Side-chain substitutions in a nanobody designed against adenosyl-chloride synthase

A glutamate on a lysine-rich face of adenosyl-chloride synthase from Altarchaeum marked the target site. In the starting model, the nanobody's CDR2 loop gathered around this residue, CDR1 lay beside it, and CDR3 paired backbone to backbone with a nearby target strand. All structures were modelled, and every statement about binding is a prediction drawn from them, not a measurement.

Target sequence: MKSVSIISDLEDFYVVQIFGKIFERCKKHINTFNVRVKNFSIIEACFKIYSLSGLKDVVFVCVVDPGVGTKRKIKIIKTKKNFFIGPDNGIFSLIDENLIEKIIEVSNEQFSPSPTFHGRDIFAVIAGKILNGHKIESFGKEVKEIKRVDLKNKILYIDEFGDIITAINNKKIMAKFGEILKVKIMCKDKKVKIIESKFVRTYADEKEKFVIYKGSSGFLEIAKFKDNAAKILNVKIGDGIKILD

Starting nanobody: EVQLVESGGGVVQPGGSLRLSCAASGFTFSSYTMYWYRQAAGIERELIASISGSGRAKYVDSVKGRFTISRDNSENTMYLQMNSLRAEDTGLYYCAKIDAYLVEVEEGEEDKYNVWGQGTLVTVSS

In silico complex, binder last:
């Protein structure tokens, strides 16, 4: 492993403490990355963890952990390319089960953590040891499963431009470019929003209507040319979304 | 202005056939899914068939195998070939398209903002 990436909802002050603990245990030159997730957002964490899981030789320290200090479990996930360390609270839901080689449920007795900062006091320690060549089996018991939340037909992410990334797989769309698709967004109180979206190759191909297109992450995206689609639609990460056709 | 004009309705005997047409104007026809609905007396309009801009057809079970929806994008026209007609097929037949940039409706009322034609009457009687 040549890199470590933090994926968290933490301010930079806390991220520095996590890196500090990692480097206490690993003195090698290691590439470092920090990825911010909106506070408490398990779903955004799912999307970003998935989107970065194609990288190689990375230990991911995943700290979106509203259940810290409770009975929630800590998991280490080994894939062919990477390791992931974090709370078993659904943040790993988009990792393809077929890519997982091994899952360790961490045994907490070997640590003396602050009850409110397992990312620094447990996850960082494990990450530093993995970077130093320790086998993940030394941290706990092998298990077969991780917690998965149902993300089907949900909004996974909204970027700074207001472009909407859905959990609808690119492979599920049957339309041809130029077709107008009816998109349903599930609101509270049994109300729904209906929009017309043109299926396009890239978001700039249509300048007047909402567009829907195959996103680079493998999921369908909805945008409005030079405008904020999520703000216009008043939608949030986790809202229900469905193509009707 | 969007306009949808149905034609081809009439009186037929059970087991007979009719072909309905929907002439469309005022929008990019080839981009839109088009719909056939029918309305029997005293009942709400019901969706019976749809066809995407590229020609993918869908049917409700009560007409599947008897009705064929088609479109000619060069003529801006949609068709409904109705075979093996039954008395319960009697009603007013409408073509429709969605005409909504953004609408908020109660769940189950998603077709409230369709644009409708005037309807064409189909009567199946002996």
């Amino acid at each position: 492993m040549k890199s470590v990436s933090i994926i968290s909802d933490l301010e930079d002050f806390y991220v520095v403490q996590i890196f500090g603990k990692i480097f206490e245990r690993c003195k090698k030159h290691i590439n470092t990355f920090n990825v911010r997730v909106k506070n408490f957002s398990i779903i955004e964490a799912c999307f970003k963890i998935y989107s970065l899981s194609g990288l190689k030789d990375v230990v991911f320290v995943c700290v979106v952990d509203p259940g810290v200090g409770t009975k929630r479990k800590i998991k280490i996930i080994k894939t062919k390319k990477n390791f992931f360390i974090g709370p078993d609270n659904g943040i790993f839901s988009l990792i393809d089960e077929n890519l997982i080689e091994k899952i360790i449920e961490v045994s907490n007795e070997q640590f003396s953590p602050s009850p409110t900062f397992h990312g620094r006091d447990i996850f960082a320690v494990i990450a530093g040891k993995i970077l130093n060549g320790h086998k993940i089996e030394s941290f706990g018991k092998e298990v077969k499963e991780i917690k998965r939340v149902d993300l089907k037909n949900k909004i996974l992410y909204i970027d700074e431009f207001g472009d909407i990334i859905t959990a609808i797989n690119n492979k599920k769309i049957m339309a041809k470019f130029g077709e107008i698709l009816k998109v349903k967004i599930m609101c509270k109180d049994k109300k729904v929003k209906i929009i017309e979206s043109k299926f396009v190759r890239t978001y700039a191909d249509e300048k007047e209507k909402f567009v829907i297109y195959k996103g680079s992450s493998g999921f369908l995206e909805i945008a409005k040319f030079k405008d904020n689609a999520a703000k216009i639609l008043n939608v949030k990460i986790g809202d229900g979304i469905k193509i009707l056709d | 202005e969007v306009q949808l004009v149905e034609s081809g309705g009439g009186v037929v005997q059970p087991g007979g056939s009719l072909r309905l047409s929907c002439a469309a104007s005022g929008f990019t026809f080839s981009s839109y899914t088009m719909y056939w609905y029918r309305q029997a007396a005293g009942i709400e309009r019901e969706l019976i068939a749809s066809i995407s801009g590229s020609g993918r057809a869908k049917y409700v079970d009560s007409v599947k195998g008897r009705f064929t929806i088609s479109r000619d994008n060069s003529e801006n026209t949609m068709y409904l070939q109705m075979n093996s007609l039954r008395a319960e097929d009697t009603g007013l037949y409408y073509c429709a398209k969605i005409d909504a940039y953004l609408v908020e409706v109660e769940e189950g009322e998603e077709d409230k903002y369709n644009v409708w034609g005037q309807g064409t009457l189909v009567t199946v009687s002996s």

Numbering is sequential along each chain, not by an antibody scheme, and all residues named from Met174 upward belong to the target.

The first step put threonine in place of Glu104, a CDR3 residue lying against target Lys191 and Lys193. Carrying it, the binder was predicted to bind far worse than the starting design. No reliable pose emerged, perhaps because the two lysines had lost a long, oppositely charged neighbour.

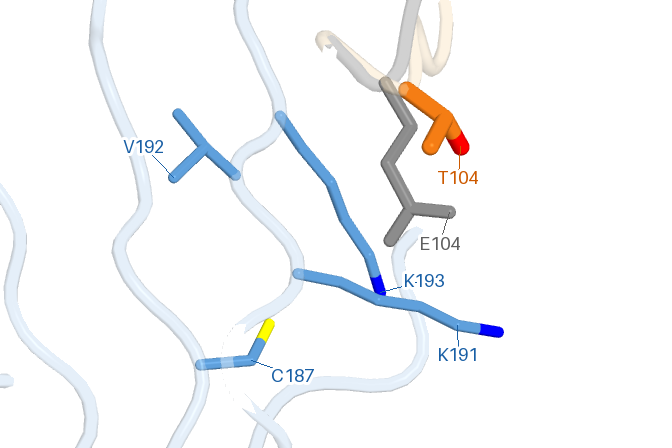
Threonine (orange) in place of Glu104 (gray), with target Lys191 and Lys193 (blue). Each close-up shows one of several predicted models, with close polar atoms joined by dashes; a bond that most other predictions lack is treated as absent in the text.

Next came isoleucine in place of Leu102, which touched target Lys193, Ile195 and Leu233. Predicted affinity fell relative to the starting design, and the binder's placement became uncertain. Both side chains are hydrophobic, so branching nearer the backbone may have spoiled the fit.

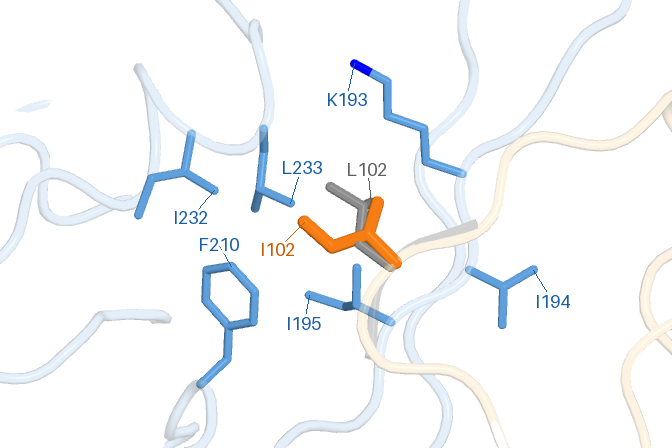
Isoleucine in place of Leu102, with target Lys193, Ile195 and Leu233.

The third step put glycine in place of Ser54, which rested on target Lys176 and hydrogen-bonded to Glu179 through both backbone and side chain. This was a predicted winner and was carried forward. Gly54 kept only the backbone bond, and neighbouring Gly53 lost its own bond to Glu179. The contacts did not explain the gain, although glycine may have eased the loop's turn.

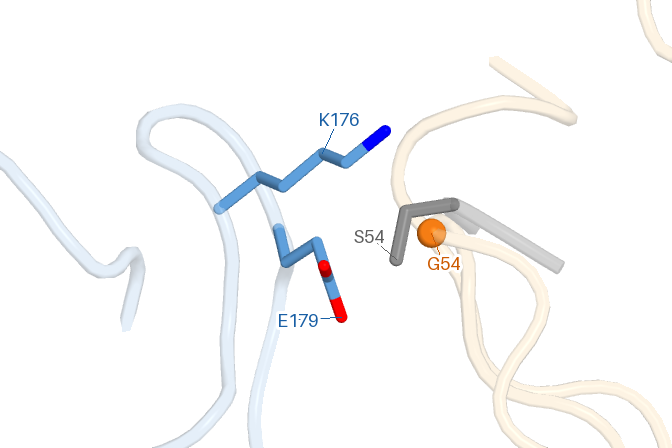
Glycine in place of Ser54, with target Lys176 and Glu179.

Aspartate in place of Ser31 was then paired with proline in place of Gly54. Ser31 hydrogen-bonded to the backbone of target Gly178 and Ile180, and Gly54 to Glu179. The expected effect on affinity was severely detrimental, and the complex could not be modelled with confidence. Proline lacks an amide hydrogen and aspartate lacks serine's hydroxyl donor, so either could have been responsible.

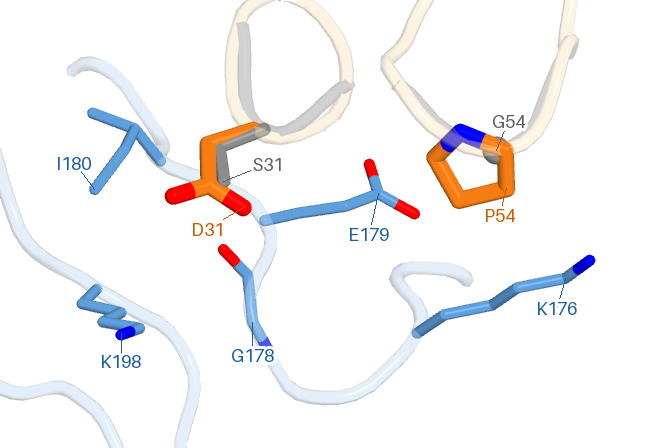
Aspartate in place of Ser31 and proline in place of Gly54, with target Gly178, Glu179 and Ile180.

Threonine in place of Glu104, beside target Lys191 and Lys193, was tried again, now with Gly54 present. This binder was predicted to bind far worse than the best design so far. It again lacked a dependable pose, consistent with a need for glutamate's length or charge.

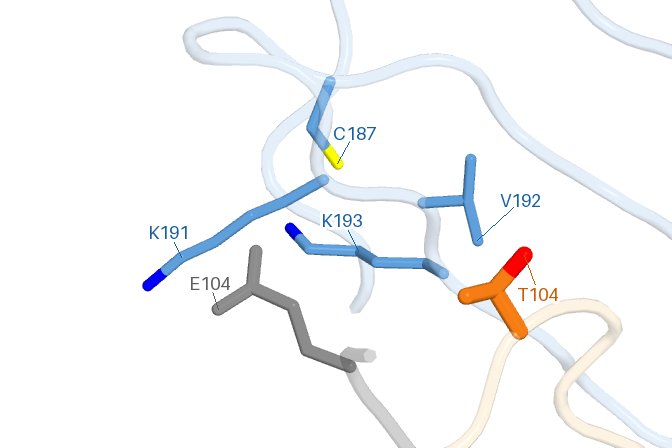
Threonine in place of Glu104, with target Lys191, Val192 and Lys193.

The sixth step put tyrosine in place of Glu110, which formed a salt bridge with target Lys184 and touched Val192 and Ile194. Computed affinity dropped steeply. No trustworthy contacts could be read, but a neutral ring cannot replace an ion pair, which probably mattered.

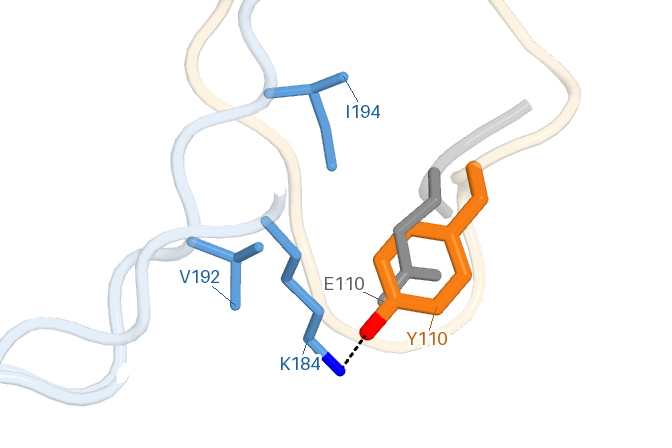
Tyrosine in place of Glu110, with target Lys184, Val192 and Ile194.

Phenylalanine in place of Ser31 revisited the CDR1 residue bonded to target Gly178 and Ile180. It was a heavy loser for predicted binding and left the pose unresolved. A large ring with no hydroxyl probably fitted poorly so close to the target backbone.

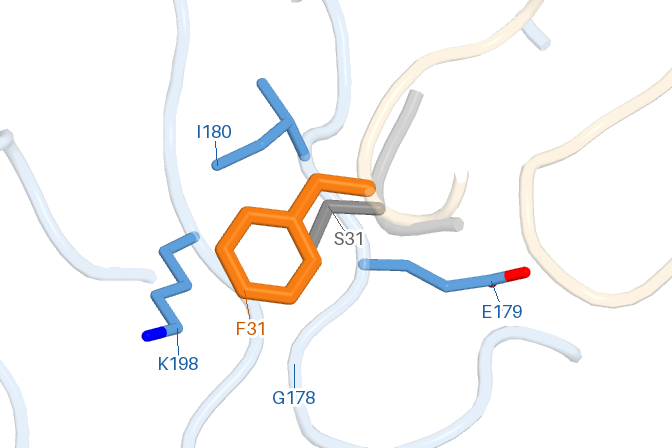
Phenylalanine in place of Ser31, with target Gly178, Glu179 and Ile180.

The eighth step put serine in place of Val103, which met target Ile194 through both backbone pairing and packing. The predicted effect on affinity was strongly detrimental, with no settled placement. Serine could in principle keep the backbone bond, so valine's hydrophobic surface or its preference for strands was the likelier loss.

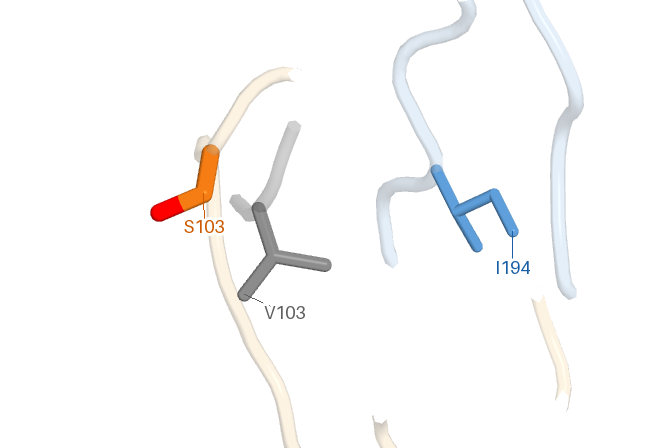
Serine in place of Val103, with target Ile194.

Phenylalanine in place of Ser31, the partner of target Gly178 and Ile180, then returned with aspartate in place of Glu106, which lay against Lys191. Carrying both, the binder was predicted to bind far worse and could not be positioned reliably. Phenylalanine alone had done as much, so the aspartate's effect remained unknown.

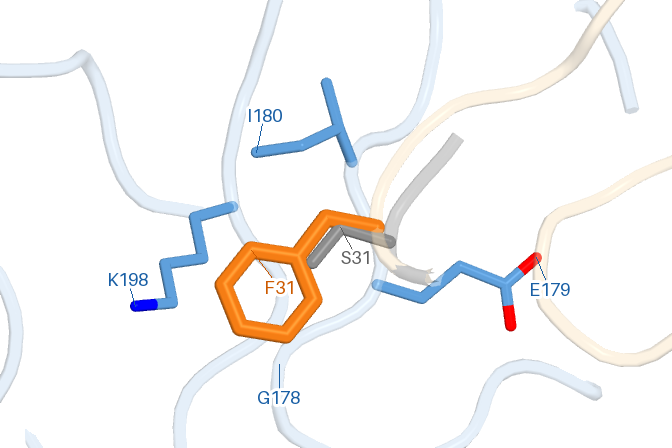
Phenylalanine in place of Ser31, with target Gly178, Ile180 and Lys198.

The tenth step put tryptophan in place of Glu106, the neighbour of target Lys191. Modelled affinity fell far below that of the best design so far. The pose was doubtful, leaving the ring's bulk as only a plausible cause.

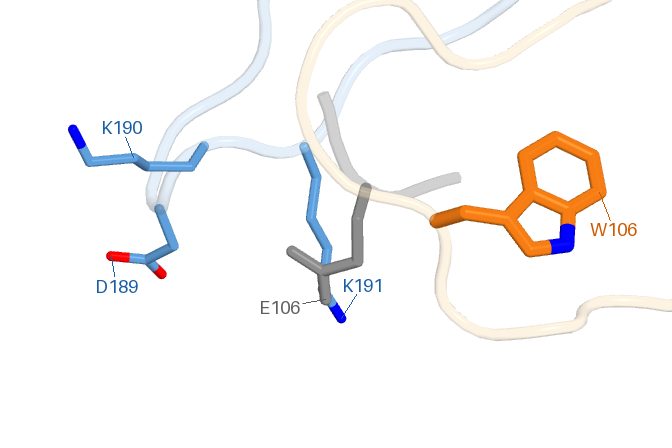
Tryptophan in place of Glu106, with target Asp189, Lys190 and Lys191.

Glycine in place of Arg56 came next, together with tyrosine in place of Glu107. Arg56 formed a salt bridge with target Glu179, bonded to the Met174 backbone and touched Ala175, while Glu107 paired with the Lys190 backbone and touched Val192. The pair lost badly in predicted binding and gave no credible complex. Removing the arginine's contacts may have been costly, but neither substitution was tested alone.

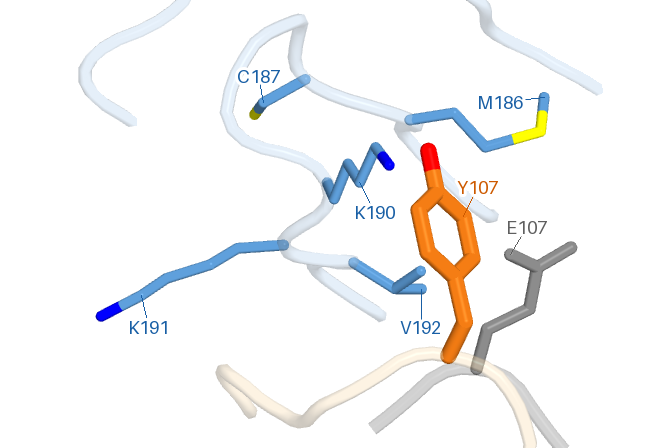
Tyrosine in place of Glu107, with target Lys190, Lys191 and Val192.

The twelfth step put histidine in place of Gly53, which by then only grazed target Glu179. The expected effect on affinity was highly detrimental, and the binding geometry was uncertain. So faint a contact did not explain the loss, but the loop may have needed glycine's small size or backbone freedom.

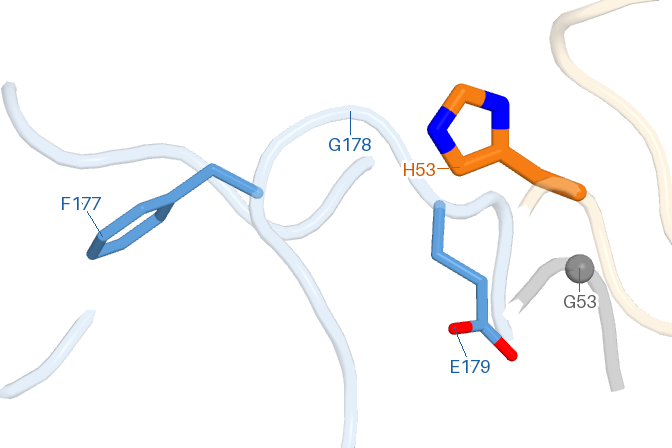
Histidine in place of Gly53, with target Phe177, Gly178 and Glu179.

Aspartate in place of Glu107 shortened the residue that met target Lys190 and Val192. With it, the binder was predicted to bind worse than the best design so far. Asp107 kept both contacts and added a salt bridge to Lys184, but the binder's Glu110 lost its packing against Lys184 and Val192. The new ion pair apparently did not repay that disturbance.

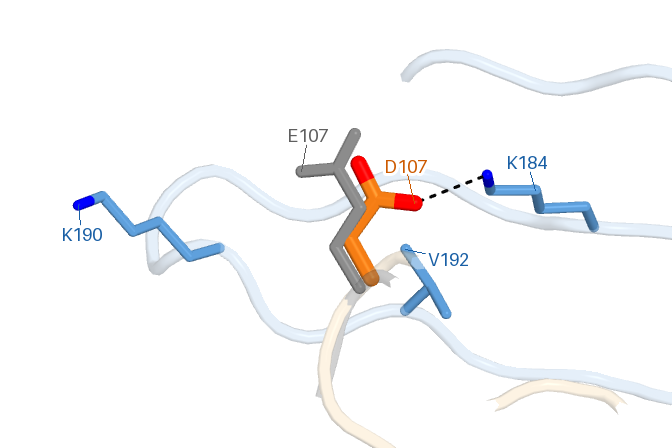
Aspartate in place of Glu107, with target Lys184, Lys190 and Val192.

The fourteenth step combined threonine in place of Ala57, which had no lasting target contact, with proline in place of Glu106, which leaned on Lys191. Predicted affinity increased, and both substitutions were carried forward alongside Gly54. Thr57 also made no lasting contact, and Pro106 merely brushed Lys190 and Lys191, so the contacts offered no explanation. Proline may have stiffened CDR3 in a suitable shape, but neither change could be credited alone.

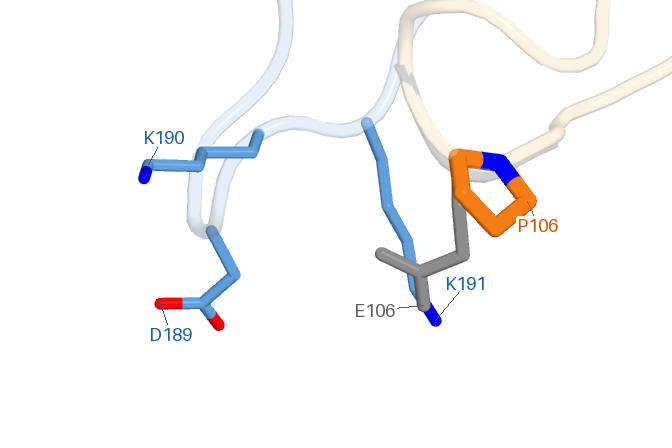
Proline in place of Glu106, with target Asp189, Lys190 and Lys191.

Tyrosine in place of Ser52 was then tried with isoleucine in place of Arg56. Ser52 lightly touched target Glu179 and Asp245, while Arg56 now formed salt bridges with both and still met Met174 and Ala175. This combination was a predicted loser by a wide margin, with no well-defined pose. Crowding by tyrosine, loss of the positive charge near two acids, or both could have accounted for it.

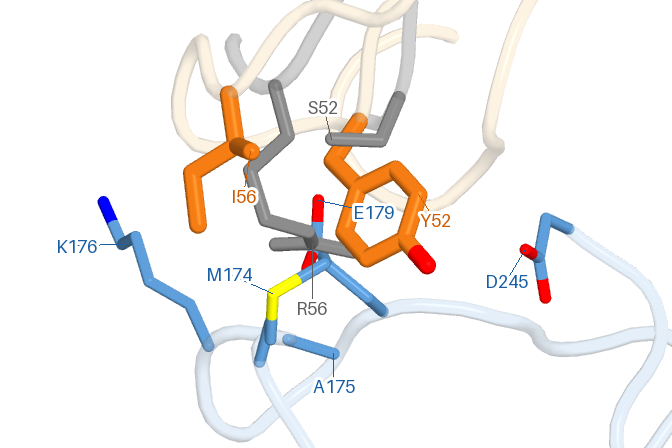
Tyrosine in place of Ser52 and isoleucine in place of Arg56, with target Met174, Glu179 and Asp245.

The sixteenth step put tryptophan in place of Ile98, a CDR3 residue resting on target Lys182. The predicted effect on affinity was strongly beneficial, and the substitution was kept. Trp98 spread across Lys182, Ile194 and Glu196, suggesting that its broad ring covered the two target strands better than isoleucine had. Elsewhere in the binder, Tyr35 gained a hydrogen bond to Lys182 and Glu107 a salt bridge to Lys184, while Tyr32 lost its bond to Glu196.

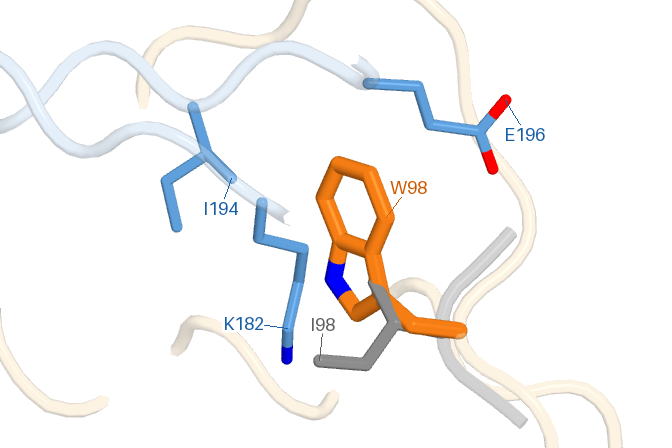
Tryptophan in place of Ile98, with target Lys182, Ile194 and Glu196.

Tyrosine in place of Gly53 followed, together with valine in place of Glu107. The Gly53 backbone was again bonded to target Glu179, and Glu107 engaged Lys184, Lys190 and Val192. Carrying both, the binder was predicted to bind far worse than the best design so far, and no convincing arrangement was found. Both positions had been sensitive to single substitutions, so either could have contributed.

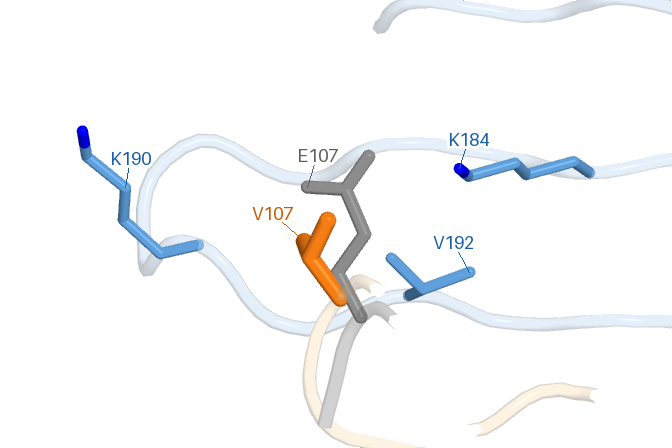
Valine in place of Glu107, with target Lys184, Lys190 and Val192.

The best design overall carried Gly54, Thr57, Trp98 and Pro106. Its interface was modelled with confidence, and it was predicted to bind far better than the starting nanobody.

Final sequence: EVQLVESGGGVVQPGGSLRLSCAASGFTFSSYTMYWYRQAAGIERELIASISGGGRTKYVDSVKGRFTISRDNSENTMYLQMNSLRAEDTGLYYCAKWDAYLVEVPEGEEDKYNVWGQGTLVTVSS

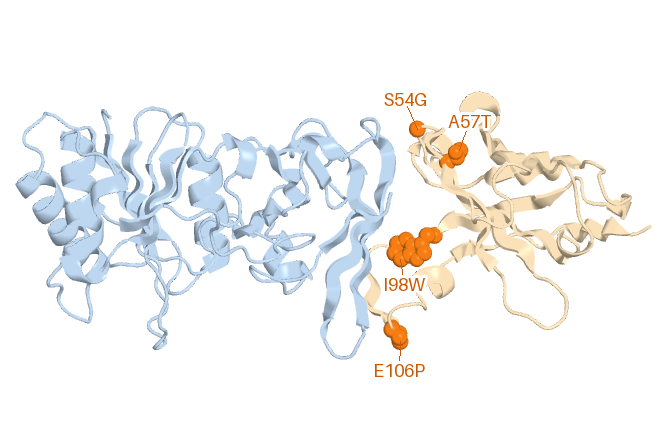
The final complex, with the target pale blue, the binder pale orange and the side chains that differ from the start as orange spheres.

The predictions favored a CDR3 that paired with the target backbone from Lys190 to Glu196 and matched the side chains along it. That meant a broad aromatic ring at binder position 98, leucine at 102 against target Ile195 and Leu233, and valine at 103 against Ile194. Glutamates at 104, 107 and 110 suited the surrounding lysines. Position 106 accommodated proline, at least alongside Thr57, whereas tryptophan there was disfavored.

Around target Glu179, the predictions favored small binder residues, with serine at 31 and glycine at 53 and 54. The best design also retained Ser52 and Arg56, the latter reaching both Glu179 and Asp245, although neither was varied alone. The changes to avoid were rings at 31 or 53, isoleucine at 102, a small polar residue at 103, and shortening or neutralising the glutamates at 104, 107 and 110.